# Design review: a minibinder for CbpM

The target is the chaperone modulatory protein CbpM from *Rhodomicrobium*.

Target sequence: MMIGETEIVARFRLDEKVLQRWIAAGWVKPRRGPEGFLFDETDVARTHFLCDLSYDMDLGDEEMTMVLSLVDQLHGARALLRAMTEAVHRQPDPVREAILTHVRVVVTPRD

Starting binder sequence: MSAEAALALFEHVLRKQGRKMDEEEKEYLKNLFEELMREVDEEEGEQSEQVLLERAVLTLIFRFFEYLREKRRRRRRR

Here is the predicted structure of the unmutated complex.
Amino acid sequence: MMIGETEIVARFRLDEKVLQRWIAAGWVKPRRGPEGFLFDETDVARTHFLCDLSYDMDLGDEEMTMVLSLVDQLHGARALLRAMTEAVHRQPDPVREAILTHVRVVVTPRD
Amino acid sequence: MSAEAALALFEHVLRKQGRKMDEEEKEYLKNLFEELMREVDEEEGEQSEQVLLERAVLTLIFRFFEYLREKRRRRRRR
């Protein structure tokens, strides 16, 4: 389900210039439609998040960039870990056990 | 690791205000961050992981600033 730019502006009481700046910065990435940008559920949630940071918490652009970087880093690391875990799970039992044994060695306290 | 990125964010924000976190505040932030990440791991809803992480980070910011406000108000109670 997609909603247009006008509905987003009305829903969040957002300045159109601010929204355009966020899109240009890549902080929200709606799909381009024939009559303007179209926002799916993820885009709406991201826009809501940006509004909370900017208007409710009064964060400036530097702080917003750091927050979005933090979210991106967490998402990327978790996606990578999930992919690695799935790959390990697909291995034959001896290979999987060898990997898990090595992982336990690395995680075990050092000194 | 990821808690260290959260620490860097708050150190940046506070440094612009001429403030610095003490060790108690850093420990609180680390514990709060880990609690929120566990809640993300335990979530079984239909929302994407990115949306869950956005909510968790927003909660982190709100709750940590609230903690700092409370602590400054009560600083003689230590």

Every structure and effect described here comes from a computed prediction of the interface, not from measurement.

## 1. Positions 13 and 53

With glycine in place of Val13 and aspartate in place of Leu53 in the binder, predicted binding falls far below that of the starting design, which remains the incumbent. Val13, on helix 1, only grazes target Glu63, whereas Leu53, on helix 3, rests against target Leu74, His75 and Arg78. The candidate cannot be placed reliably on the target, so its contacts are unknown. Burying a charge could be costly, and glycine could loosen the helix, but the effects cannot be separated.

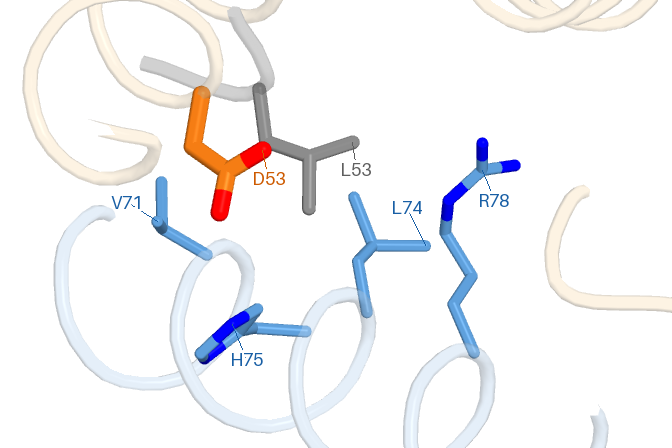
Aspartate in place of binder Leu53, overlaid on the incumbent's pose, with the old side chain gray, the new one orange, and target Val71, Leu74, His75 and Arg78 blue. Each close-up shows one of several predicted models, with close polar atoms joined by dashes; the discussion ignores those that don't recur across predictions.

## 2. Position 49

Given tryptophan in place of Glu49, the binder is expected to bind less strongly, and the incumbent stays. This helix 3 glutamate lies against target His75 and forms salt bridges with target Arg78 and Arg82. Tryptophan still touches both arginines but cannot balance their charge, which probably explains the loss.

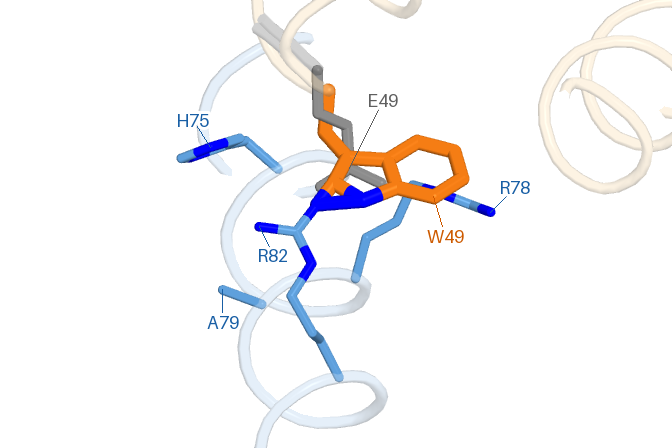
Tryptophan in place of binder Glu49, beside target His75, Arg78 and Arg82.

## 3. Position 12

Tyrosine in place of His12 makes a poorer predicted binder than the incumbent and is dropped. Either ring reaches from helix 1 to target Met66. Tyrosine adds a hydrogen bond to target Glu62, and binder Gln50 gains one to target His75. These added contacts do not explain the decline.

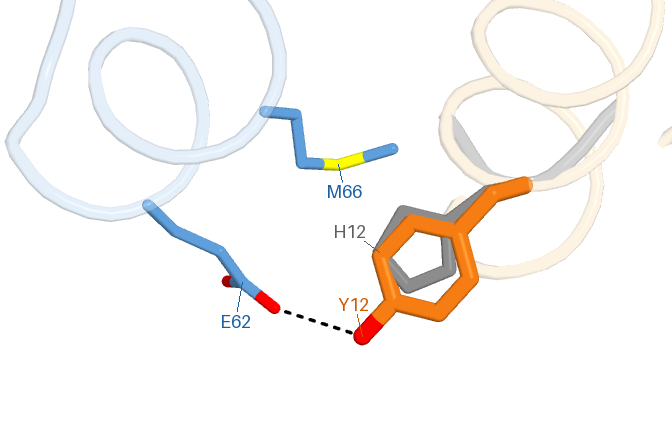
Tyrosine in place of binder His12, near target Glu62 and Met66, with the earlier binder overlaid on the new pose.

## 4. Position 50

Methionine in place of Gln50 strengthens modelled binding, and this candidate becomes the incumbent. Both side chains extend from helix 3 to lie against target His75. With the partner unchanged, a plausible reason is that a flexible, nonpolar thioether suits the histidine ring and sheds water more easily than an amide.

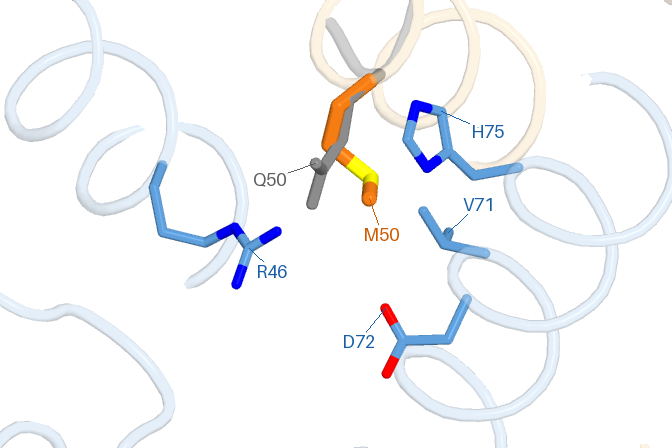
Methionine in place of binder Gln50, with target Arg46, Val71, Asp72 and His75.

## 5. Positions 49 and 51

The candidate with glutamine in place of Glu49 and asparagine in place of Val51 is predicted to bind less tightly than the incumbent and is set aside. Gln49 keeps contact with target His75 but loses both salt bridges. Nearby on helix 3, Asn51 only brushes target Ala45, where valine sits snugly, and binder Phe62 loses target Met57. The missing charge fits candidate 2, although either substitution could be responsible.

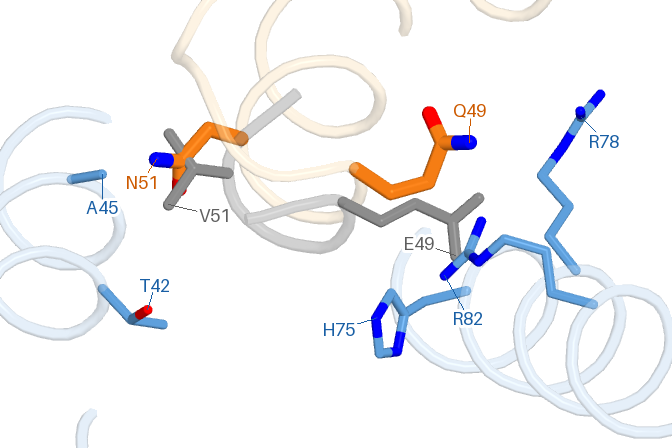
Glutamine and asparagine in place of binder Glu49 and Val51, with target Ala45, His75, Arg78 and Arg82.

## 6. Position 54

With lysine in place of Glu54, computed binding suffers, so the incumbent stands. Both residues reach from helix 3 to target Phe49, but glutamate forms a salt bridge with target Arg46, while lysine brings a positive charge close to it. Repulsion is the likely cause. Binder Val51 and Phe62 also lose their contacts with target Ala45 and Met57, respectively.

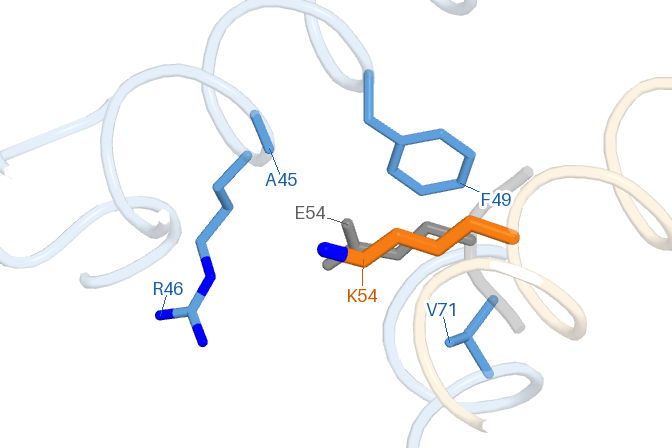
Lysine in place of binder Glu54, near target Ala45, Arg46 and Phe49.

## 7. Positions 2 and 12

Glycine in place of Ser2 and alanine in place of His12 move predicted binding neither up nor down to any clear degree, and the incumbent stays. Gly2 gives up most of serine's contact with target Leu74. Ala12 still meets target Met66 but loses histidine's packing and hydrogen bond with target Glu63. These lost helix 1 contacts appear dispensable, unless the substitutions offset each other.

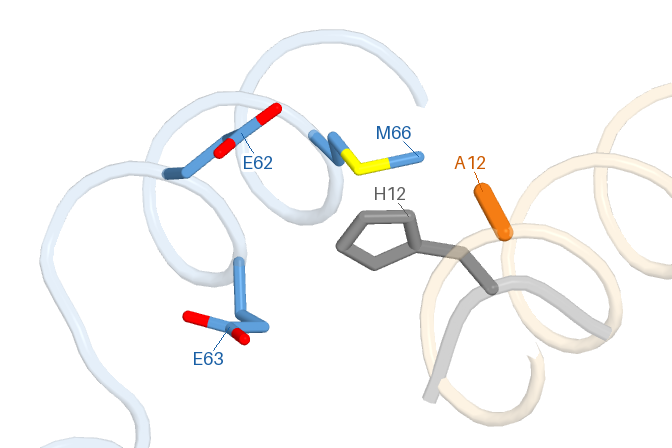
Alanine in place of binder His12, with target Glu62, Glu63 and Met66.

## 8. Position 58

If the binder carries glycine in place of Leu58, it is expected to bind about as strongly, and leucine is kept. From helix 3, leucine covers target Phe49, Asp52 and Met57. Glycine scarcely reaches the phenylalanine and methionine, and binder Phe62 also parts from that methionine. The contacts do not explain why so much packing can go at so little cost.

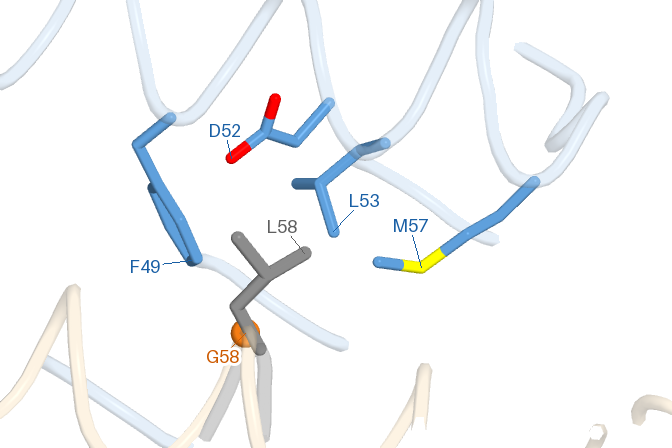
Glycine in place of binder Leu58, facing target Phe49, Asp52, Leu53 and Met57.

## 9. Positions 54 and 57

Serine in place of Glu54 and leucine in place of Val57 make a far poorer predicted binder than the incumbent, and neither is retained. Ser54 still touches target Phe49 but has no salt bridge to target Arg46. Leu57, a turn along helix 3, keeps valine's contacts with target Leu70 and Val71 and extends to target Leu74, which binder Ser2 and Met37 no longer contact. Binder Glu49 gains a hydrogen bond to target His75. Lost charge pairing and crowding by the larger leucine may both contribute.

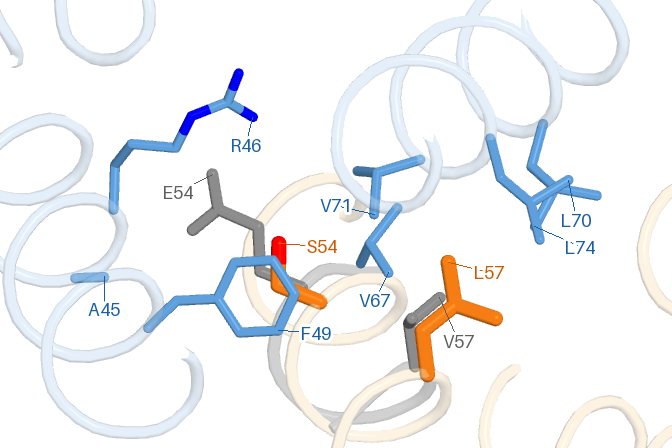
Serine and leucine in place of binder Glu54 and Val57, with target Arg46, Phe49, Leu70, Val71 and Leu74.

## 10. Positions 2 and 9

Glycine in place of Ser2 and phenylalanine in place of Leu9 strengthen predicted binding, and both join Met50 in the new incumbent. On helix 1, Phe9 keeps leucine's contacts with target Met66 and Val67 and adds target Leu59 and Glu63. Gly2 only skims target Leu70 and Leu74, whereas serine rests against the latter. The ring may fill this largely hydrophobic patch better, though neither substitution is tested alone.

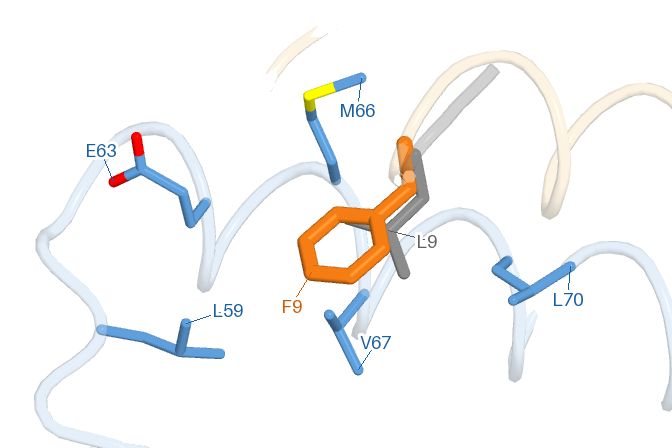
Phenylalanine in place of binder Leu9, among target Leu59, Glu63, Met66 and Val67.

## 11. Positions 12 and 51

The candidate with arginine in place of His12 and serine in place of Val51 is modelled as binding less tightly than the incumbent and is dropped. Arg12 stays against target Glu62 and Met66, gaining a salt bridge to the former but losing histidine's hydrogen bond and packing with target Glu63. Ser51 retains little of valine's contact with target Ala45. Either a longer residue at 12, as in candidate 3, or a polar one at 51, as in candidate 5, could account for the result.

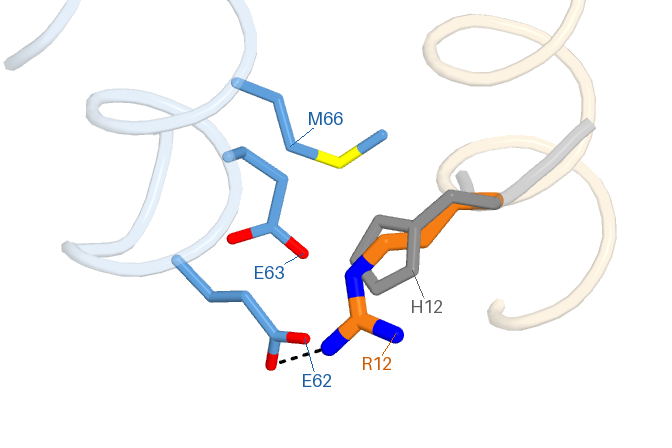
Arginine in place of binder His12, beside target Glu62, Glu63 and Met66.

## 12. Positions 5 and 49

With glycine in place of Ala5 and aspartate in place of Glu49, computed binding is essentially unaffected, and the incumbent stands. Ala5, on helix 1, only grazes target Leu70 and Gln73, and glycine grazes just the leucine. Asp49 preserves the salt bridges to target Arg78 and Arg82 and forms a hydrogen bond with target His75. Keeping the charge probably makes the shorter side chain acceptable.

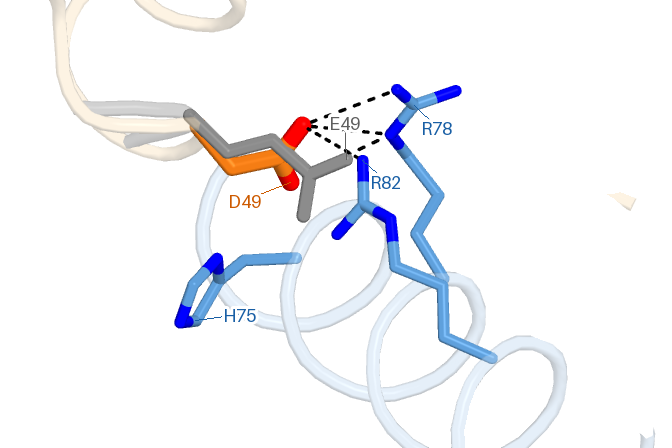
Aspartate in place of binder Glu49, with target His75, Arg78 and Arg82.

## 13. Position 9

Histidine in place of Phe9 sends predicted binding sharply downward, so phenylalanine stays. Histidine touches target Met66 and Leu70 and forms a hydrogen bond to the methionine's backbone, but abandons target Leu59, Glu63 and Val67. Binder His12 also loses target Glu63, and binder Met37 loses target Leu74. A smaller, polar ring seems a poor match for a patch that accepts leucine or phenylalanine.

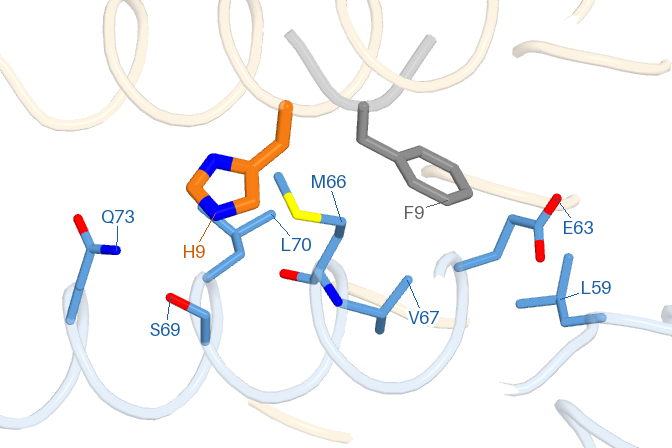
Histidine in place of binder Phe9, among target Leu59, Glu63, Met66, Val67 and Leu70.

## 14. Position 49

Given only aspartate in place of Glu49, the binder is expected to bind about as strongly as the incumbent, which is retained. Aspartate loses the contact with target His75 but keeps the salt bridges to target Arg78 and Arg82. Alongside the tryptophan and glutamine candidates, this suggests that charge matters more than length here.

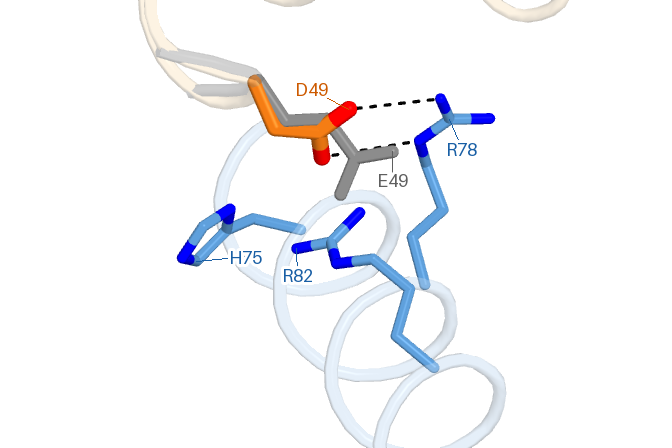
Aspartate in place of binder Glu49, near target His75, Arg78 and Arg82.

## 15. Position 65

Leucine in place of Phe65 makes a roughly equivalent predicted binder and is not adopted. Neither residue at this helix 3 position has a consistent contact with the target, which is probably why exchanging one hydrophobic side chain for another matters little.

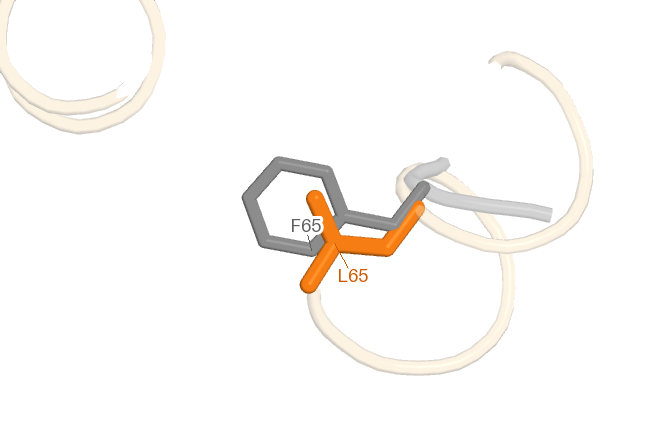
Leucine in place of binder Phe65, with no target residue near enough to draw.

## 16. Positions 61 and 62

Serine in place of Ile61 and glutamine in place of Phe62 weaken modelled binding, and the incumbent stays. On helix 3, isoleucine meets target Val67 and phenylalanine meets target Met57. Ser61 instead touches that methionine, while Gln62 forms a hydrogen bond with target Asp56. Binder Phe65 gains contact with target Met57 as binder Leu58 loses it, and binder Val13 settles against target Glu63. The new contacts apparently do not repay the lost hydrophobic packing, though each substitution's share is unknown.

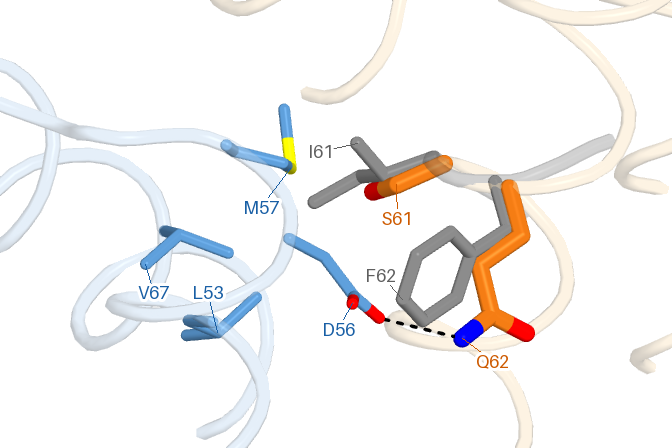
Serine and glutamine in place of binder Ile61 and Phe62, with target Asp56, Met57 and Val67.

## The resulting design

Candidate 10 is the best overall, with predicted binding far better than the starting design's. It carries glycine in place of Ser2, phenylalanine in place of Leu9 and methionine in place of Gln50.

Final binder sequence: MGAEAALAFFEHVLRKQGRKMDEEEKEYLKNLFEELMREVDEEEGEQSEMVLLERAVLTLIFRFFEYLREKRRRRRRR

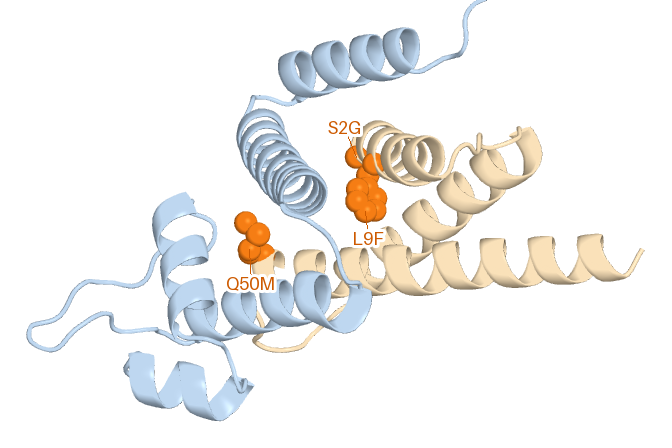
The whole final complex, with the target pale blue, the binder pale orange and the side chains that differ from the start as orange spheres.

## What CbpM wants from a binder

The predictions favor hydrophobic packing from helices 1 and 3, with acidic residues facing the target's arginines. The best supported binder choices are phenylalanine at 9 against target Leu59, Met66 and Val67, methionine at 50 against target His75, glutamate or aspartate at 49 for target Arg78 and Arg82, and glutamate at 54 for target Arg46.

They also favor keeping the binder's nonpolar Val51, Leu53, Val57, Ile61 and Phe62, although that evidence comes only from paired substitutions. On helix 2, binder Phe33 and Met37 cover target Leu74 and binder Asp41 pairs with target Arg78, but their importance is untested. Binder positions 58 and 65 tolerate the smaller residues tried, as apparently do 2, 5 and 12.

The predictions argue against histidine at binder position 9, losing the negative charge at 49, reversing it at 54, and placing tyrosine, or possibly arginine, at 12. An added hydrogen bond or salt bridge is no guarantee of progress, since several candidates gain one while their predicted binding falls.